# Shaping a nanobody against a HicA family toxin

The target is a HicA family toxin from a type II toxin-antitoxin system of a Gammaproteobacteria bacterium. The binding site combines a largely hydrophobic patch of strands with a neighboring acidic loop.

Target sequence, possibly one domain of the protein: MAKPCTYRKLIKILKKHDSRFVIEEKRGKGSERMILHPDIDGREAAYPVKCHGEGTELRTGTVDAILRRFNLPKNLV

Starting nanobody (VHH), 124 residues: QVQLVESGGGLVQAGGSLRLSCAASERSILDGVAGWFRQAPGKEREFVAAIGRYGVITDYADSVKGRFTISRDNNKNTISLQMNSLKPEDTAVYYCAAGPYWRGPRRPESYDHWGQGTQVTVSS

Backbone model:
Amino acid sequence: MAKPCTYRKLIKILKKHDSRFVIEEKRGKGSERMILHPDIDGREAAYPVKCHGEGTELRTGTVDAILRRFNLPKNLV
Amino acid sequence: QVQLVESGGGLVQAGGSLRLSCAASERSILDGVAGWFRQAPGKEREFVAAIGRYGVITDYADSVKGRFTISRDNNKNTISLQMNSLKPEDTAVYYCAAGPYWRGPRRPESYDHWGQGTQVTVSS
């Protein structure tokens, strides 16, 4: 299981690891943010995250699911 | 048979706008990258724009950046190209294309399905 962390910390870690990560913010849509990468094993990948700001705590299960979606090691976080 | 069908072409004055649409016969065609290419008389087919599976990641040819916007509506199985500030050099047949992967979206070889094209003519 990955460690829990804030949304802000997770995004910083992802972008430091791979600058191709893209974040989409959609205001007024239930505080949904989209994390995207253009090339995970040849395919574009995305993970929607519900949060109410950069300081939102993400549970270990959520962090783990994000890392799995982007084929990243659990110890990255 | 999988089909892409373009519409919205026509004649427009320089400085005007057009919106092209591309309808897919099956949802599965649009599970990957989609793009627009164009071919002017006497020229090779050239890349115009591409959009990723989720409608967020895009790429544009330098000649259209800031004037054209690619979008997709997965509920309607359509890809669109909004063309603003049109110039005579934008005159071409525009082709919609779809492929499986965001790898080399500017290359025609990355696309498995092609429309028949729609004519856009921009007059002075």
């Amino acid at each position: 299981m990955a460690k829990p962390c804030t949304y802000r910390k997770l995004i910083k870690i992802l972008k430091k690891h791979d600058s191709r990560f893209v974040i989409e913010e959609k205001r007024g849509k239930g505080s949904e943010r989209m994390i995207l990468h253009p090339d995970i094993d040849g395919r574009e990948a995305a993970y929607p995250v519900k949060c109410h700001g950069e300081g939102t705590e993400l549970r270990t299960g959520t962090v783990d699911a994000i890392l799995r979606r982007f084929n990243l090691p659990k110890n990255l976080v | 048979q999988v089909q892409l069908v373009e519409s919205g072409g026509g004649l427009v004055q320089a400085g005007g706008s057009l919106r092209l649409s591309c309808a897919a016969s099956e949802r599965s065609i649009l599970d990957g990258v989609a793009g627009w290419f164009r071919q002017a008389p006497g020229k090779e087919r050239e890349f115009v724009a591409a959009i990723g599976r989720y409608g967020v990641i895009t790429d544009y040819a330098d000649s259209v950046k800031g004037r054209f916007t690619i979008s997709r509506d997965n509920n309607k199985n359509t890809i669109s190209l909004q063309m603003n500030s049109l110039k005579p050099e934008d005159t071409a047949v525009y082709y919609c294309a779809a492929g499986p992967y965001w790898r080399g979206p500017r290359r025609p070889e990355s696309y498995d399905h092609w429309g028949q094209g729609t004519q856009v003519t921009v007059s002075s």

Numbering is sequential along each chain and follows no antibody scheme. The target's strands present Glu24, Leu36, Ala45 and Ala46, while its loop runs from Pro38 to Glu44. The nanobody meets them with Arg53, Tyr54, Val56 and Ile57 in CDR2 and Tyr101, Trp102 and Arg103 in CDR3.

All structures and outcomes here are computed rather than measured. Each variant is made from and compared with the current lead, initially the starting nanobody.

## CDR2 at the target's strands and Glu44

Before Tyr54Arg goes on the order sheet, is it expected to hurt binding?

Yes, predicted binding suffers. The binder's Tyr54 rests against target Leu36, Glu44, Ala45 and Ala46, whereas the arginine variant has no reliable pose. A flexible, charged side chain probably suits this mostly nonpolar patch less well than a ring, even with a glutamate nearby.

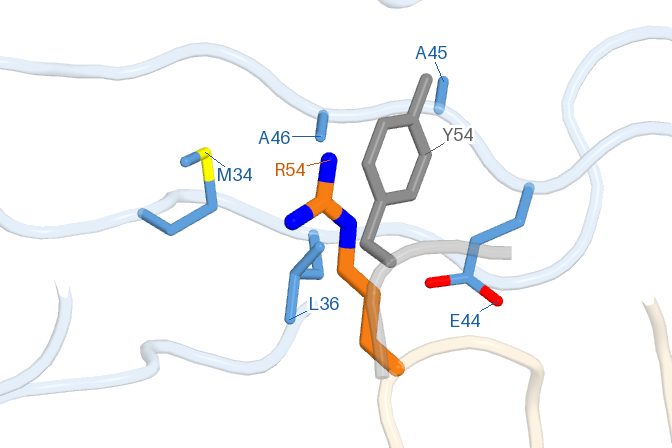
Tyr54Arg beside target Leu36, Glu44, Ala45 and Ala46, with the old side chain gray, the new one orange and target residues blue. Here and below, any dashes link polar atoms that lie close in one sampled model; only those that persist from model to model count as bonds in the text.

Does Gly52Gln retain, exceed or fall short of the current lead's binding?

It falls far short in the prediction. The binder's Gly52 only grazes target Glu44, and with glutamine the nanobody cannot be placed confidently. There may be no room for a side chain, or CDR2 may need glycine's backbone freedom.

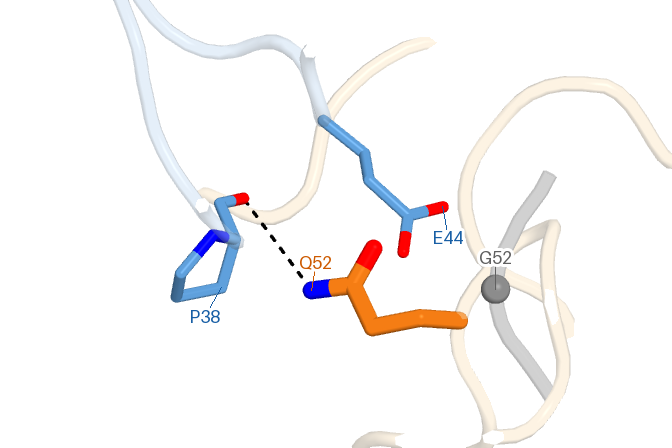
Gly52Gln beside target Pro38 and Glu44.

## CDR2 and CDR3 around the acidic loop

Is Gly52His/Tyr101Ser/Trp102Val/Arg103Thr a help, a hindrance or neither?

A predicted hindrance. In the lead, Tyr101 lies against target Gly42 and Arg43, Trp102 against target Pro38, and Arg103 forms a salt bridge with target Asp39. The variant shrinks all three and has no dependable pose, though replacing Gly52 could also be responsible.

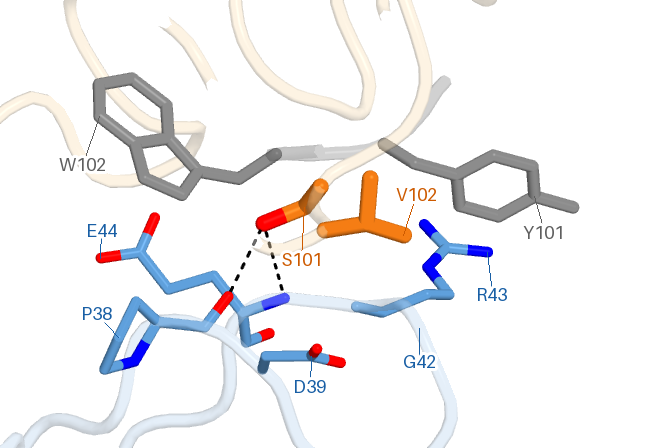
Tyr101Ser and Trp102Val beside target Pro38, Asp39, Gly42 and Arg43.

Would Gly52Leu/Arg53Pro/Ile57Asn/Tyr101Pro hurt binding?

Yes, modelled binding suffers badly. The lead's Arg53 makes a backbone hydrogen bond to target Glu44, and its Ile57 sits against target Pro38 and Glu44. No convincing pose remains. Prolines may distort both binder loops, and asparagine offers less hydrophobic surface, but the four effects cannot be separated.

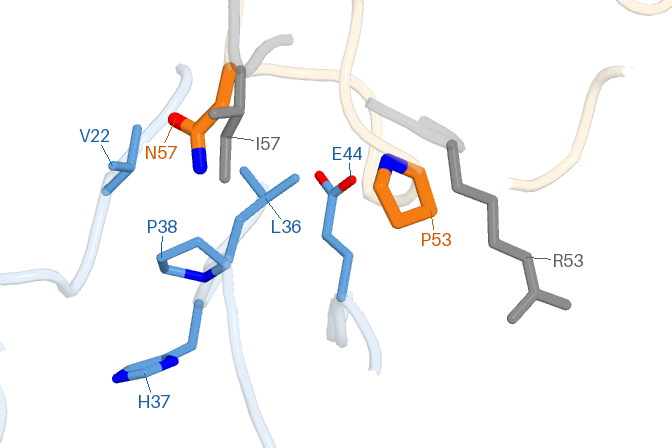
Ile57Asn and Arg53Pro, laid onto the lead's pose, near target Leu36, Pro38 and Glu44.

How does Arg53Gly/Tyr54Gly/Tyr101Ser/Arg103Lys measure up to the current lead?

It is predicted to fall far short. The rings that covered the target's Leu36 patch and its Gly42 and Arg43 are gone, and the binding pose is uncertain. Lost packing and a floppier CDR2 are both plausible causes.

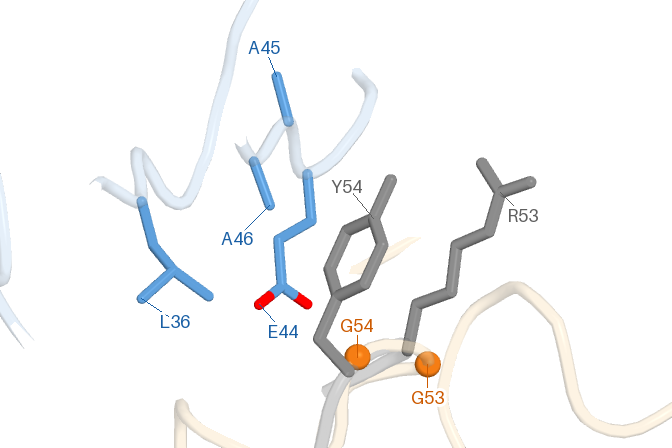
Tyr54Gly and Arg53Gly, laid onto the lead's pose, near target Leu36, Glu44, Ala45 and Ala46.

What is the verdict on Tyr101Phe: help, hindrance or neither?

Neither, really, by prediction, so the lead keeps tyrosine. Phenylalanine still meets target Arg43 but no longer Gly42, and the binder's Tyr54 loses touch with target Ala45. The hydroxyl and those contacts appear to contribute little.

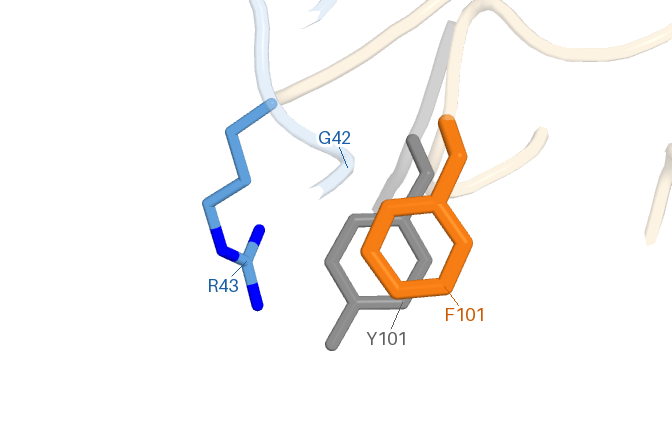
Tyr101Phe beside target Gly42 and Arg43.

Before Arg103Lys is ordered, is there a cost to binding?

No, it is computed to be essentially neutral, and arginine stays. The salt bridge to target Asp39 gives way to a glancing contact from lysine. Perhaps a nearby positive charge is enough, or the bridge adds little in this design.

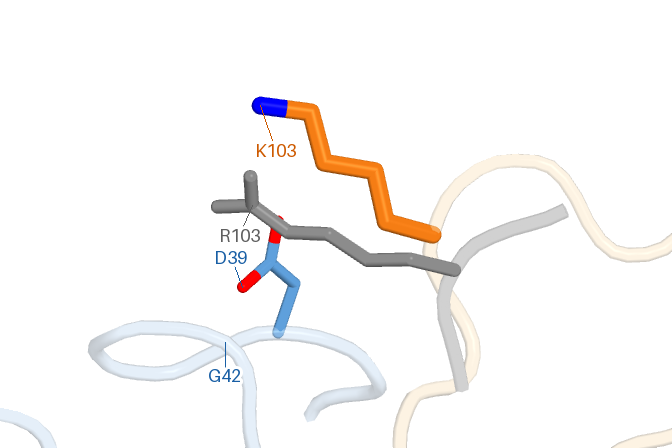
Arg103Lys beside target Asp39 and Gly42.

## The hydrophobic patch and its edges

Does Gly52Asn/Tyr54Asn/Trp102Val/Arg103Asn match, beat or trail the current lead?

It trails far behind in predicted binding. Smaller side chains replace those that met target Leu36, Pro38 and Asp39, and no trustworthy pose emerges. Binder positions 52 and 54 are each sensitive alone, so this says little about the CDR3 mutations.

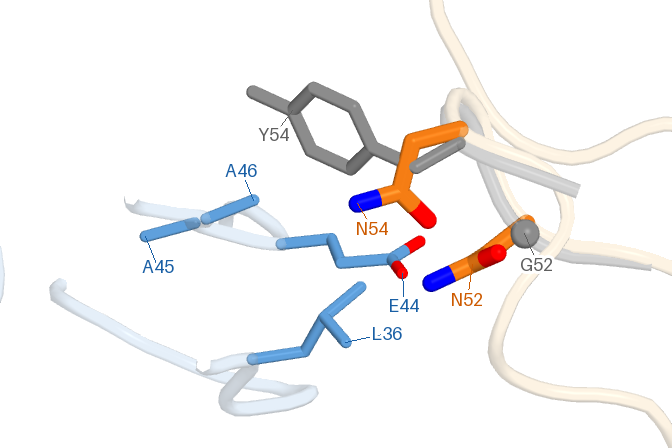
Tyr54Asn and Gly52Asn, laid onto the lead's pose, near target Leu36, Glu44, Ala45 and Ala46.

Would you call Gly52Asp/Tyr54Leu/Val56Glu/Tyr101Lys a help, a hindrance or neither?

A large hindrance, as modelled. The lead's Val56 nestles against target Glu24 and Leu36, while the variant cannot be positioned reliably. Its new carboxylates may be repelled by target Glu24 and Glu44, although it also gives up two aromatic rings.

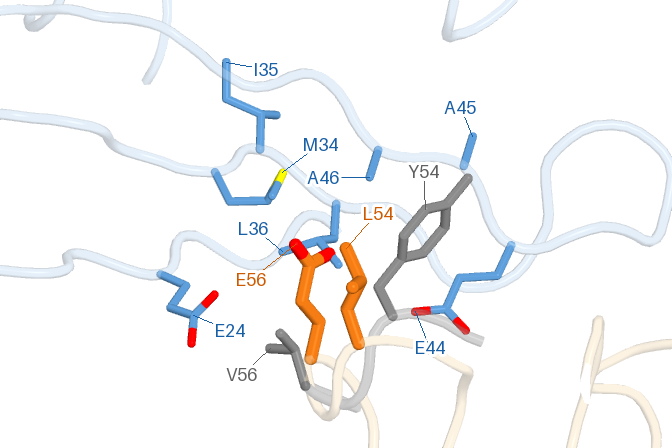
Tyr54Leu and Val56Glu, laid onto the lead's pose, near target Glu24, Leu36 and Glu44.

Does Gly52Thr/Val56Ile/Ile57Lys/Tyr101Asp harm binding?

Yes, binding is expected to weaken. Charged residues replace the isoleucine at target Pro38 and the tyrosine at target Gly42 and Arg43, and the pose becomes doubtful. With Gly52 also replaced, the conservative Val56Ile cannot be judged separately.

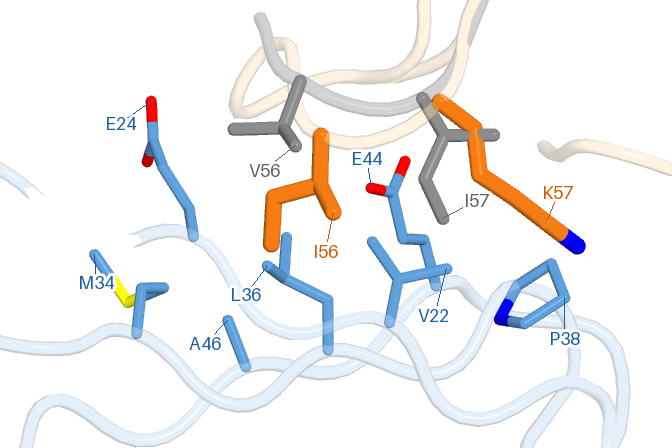
Val56Ile and Ile57Lys, laid onto the lead's pose, near target Val22, Glu24, Leu36 and Pro38.

Does Tyr54Asp retain, exceed or fall short of the lead's binding?

It falls short in the prediction. A short, acidic side chain replaces the ring spanning target Leu36, Glu44, Ala45 and Ala46, leaving no credible pose. Since arginine also does worse here, lost ring packing is a likelier common cause than the sign of the charge.

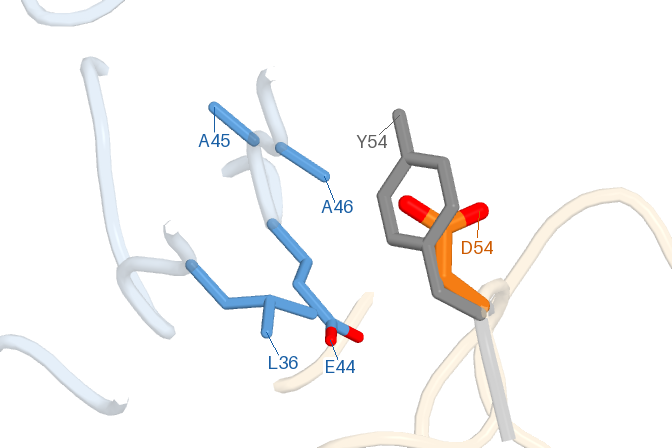
Tyr54Asp, laid onto the lead's pose, near target Leu36, Glu44, Ala45 and Ala46.

## CDR3 away from the contact surface

Could you give a verdict on Pro105Ala: help, hindrance or neither?

A predicted help, and this variant becomes the current lead. Neither proline nor alanine makes steady contact with the target. Nearby, however, the binder's Trp102 gains a hydrogen bond from its backbone to that of target Gly42, and its Arg103 now packs against the same glycine. Removing proline's constraint may let CDR3 settle closer.

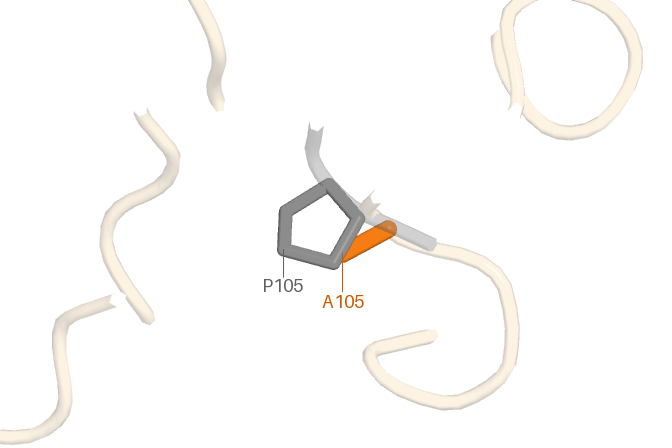
Pro105Ala, with no target residue close enough to be drawn.

## Across the strands and the loop

Before Tyr54Phe joins the order, does it hurt binding?

No, the predicted effect is essentially neutral, and tyrosine stays. In this lead, Tyr54 touches target Leu36, Glu44 and Ala46. Phenylalanine keeps these and adds Ala45, while the binder's Arg103 loses its packing against target Gly42. The ring seems to matter much more than the hydroxyl.

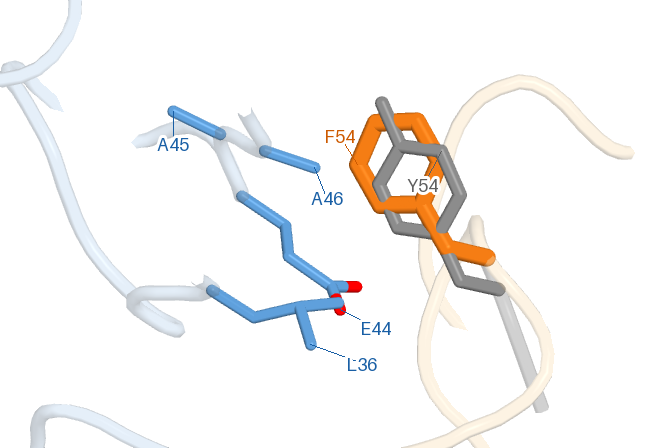
Tyr54Phe beside target Leu36, Glu44, Ala45 and Ala46.

Does Leu30Phe/Arg53Lys/Pro100Ser/Tyr101Gly retain, exceed or fall short of the lead's binding?

It far exceeds it in the prediction and becomes the current lead, carrying Ala105 along. Binder position 30, in CDR1, has no steady target contact before or after, and Lys53 preserves the backbone hydrogen bond to target Glu44. Ser100 loses proline's faint touch on target Arg43, while Gly101 gives up tyrosine's packing and merely brushes target Gly42.

The new contacts come from the binder's unchanged Trp102, which loses its backbone bond to target Gly42 but now packs against and hydrogen bonds to target Glu44. Removing a proline and a bulky neighbor may free the tryptophan to reposition, though no single mutation can take the credit.

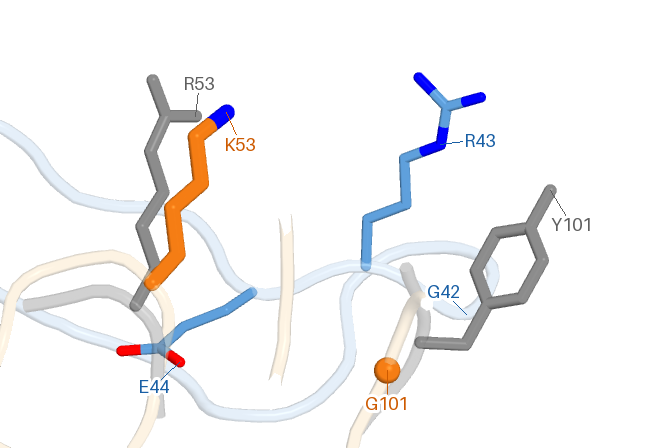
Arg53Lys and Tyr101Gly beside target Gly42, Arg43 and Glu44.

## The CDR2 face

Is Gly52Asp a help, a hindrance or neither?

A large predicted hindrance. Glycine lightly touches target Glu44, and the aspartate variant finds no reliable pose. Charge repulsion may contribute, but neutral glutamine is also very costly here, which suggests crowding or backbone strain.

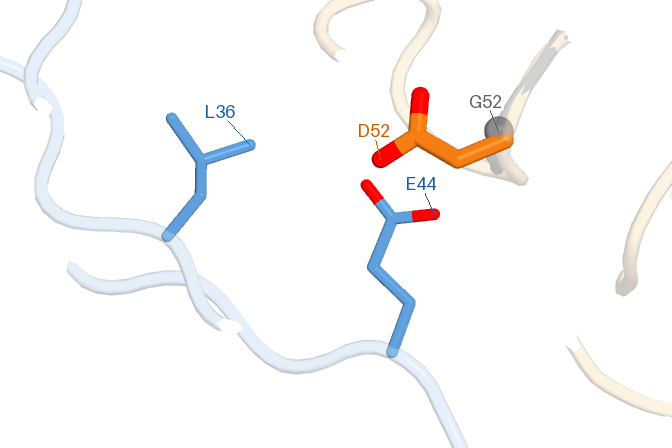
Gly52Asp, laid onto the lead's pose, near target Leu36 and Glu44.

Would ordering Tyr54Trp/Val56Ser/Ile57Leu/Ser100Gln mean giving up binding strength?

Yes, a great deal by prediction. The lead's Tyr54 and Val56 share target Leu36, its Ile57 meets target Val22, Pro38 and Glu44, and its Ser100 makes no steady contact. The variant's placement is uncertain. A larger ring, a polar serine and altered branching may together spoil the fit.

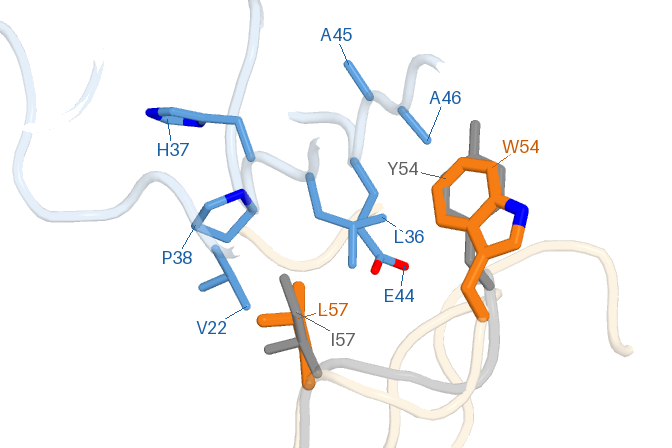
Tyr54Trp and Ile57Leu beside target Val22, Leu36, Pro38 and Glu44.

Where does Gly52Ala/Lys53Tyr/Tyr54Ile/Ile57Val stand against the current lead?

Far short of it in computed binding, so the lead stands. All four original residues touch target Glu44 to some degree, and the variant has no dependable pose. Losing Gly52 and the ring at binder position 54 is a likely cause, though neither mutation is isolated here.

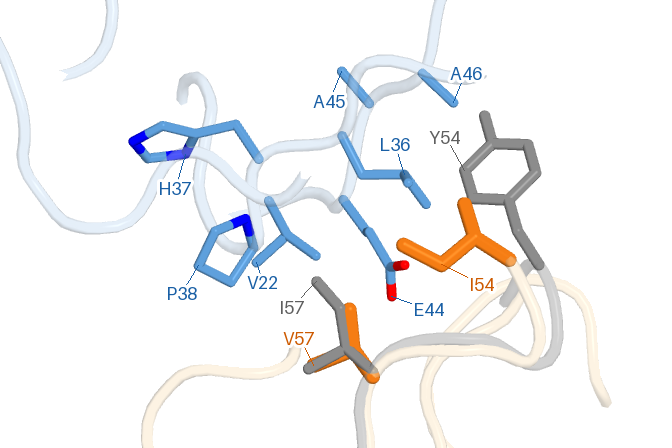
Tyr54Ile and Ile57Val, laid onto the lead's pose, near target Val22, Leu36, Pro38 and Glu44.

## The whole interface

The best design overall is Leu30Phe/Arg53Lys/Pro100Ser/Tyr101Gly/Pro105Ala. It is predicted to bind far better than the starting nanobody, with moderate confidence in the modelled interface.

Final sequence: QVQLVESGGGLVQAGGSLRLSCAASERSIFDGVAGWFRQAPGKEREFVAAIGKYGVITDYADSVKGRFTISRDNNKNTISLQMNSLKPEDTAVYYCAAGSGWRGARRPESYDHWGQGTQVTVSS

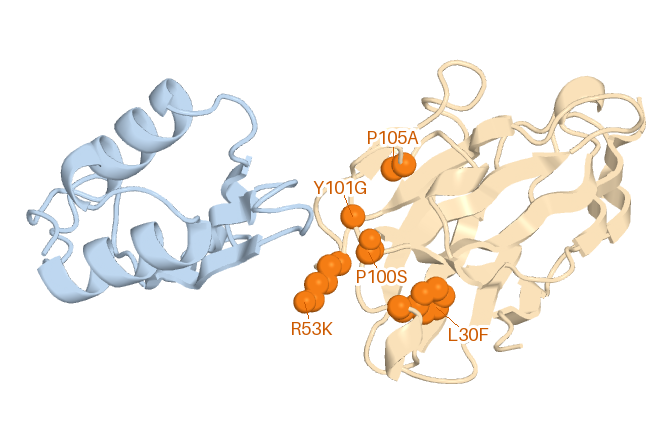
The final complex, with the target pale blue, the binder pale orange and side chains that differ from the start as orange spheres.

What does this target want from a binder?

In CDR2, the predictions favor glycine at 52 and a tyrosine or phenylalanine at 54 to cover the target's Leu36 patch. Position 53 makes a backbone hydrogen bond to target Glu44 as either arginine or lysine. Val56 and Ile57 extend the hydrophobic packing, although neither is varied alone.

In CDR3, the favored design sets Trp102 against target Pro38 and Glu44, and Arg103 against target Asp39 and Gly42, with lysine at 103 tolerated in the starting design. Alanine is preferred to proline at 105, while Ser100 and Gly101 are favored as a set with Phe30 and Lys53. Both predicted gains come with new contacts from unchanged residues, which suggests that loop shape matters here.

The predictions argue against adding a side chain at binder position 52, putting a charge at 54, or replacing several CDR2 contact residues at once.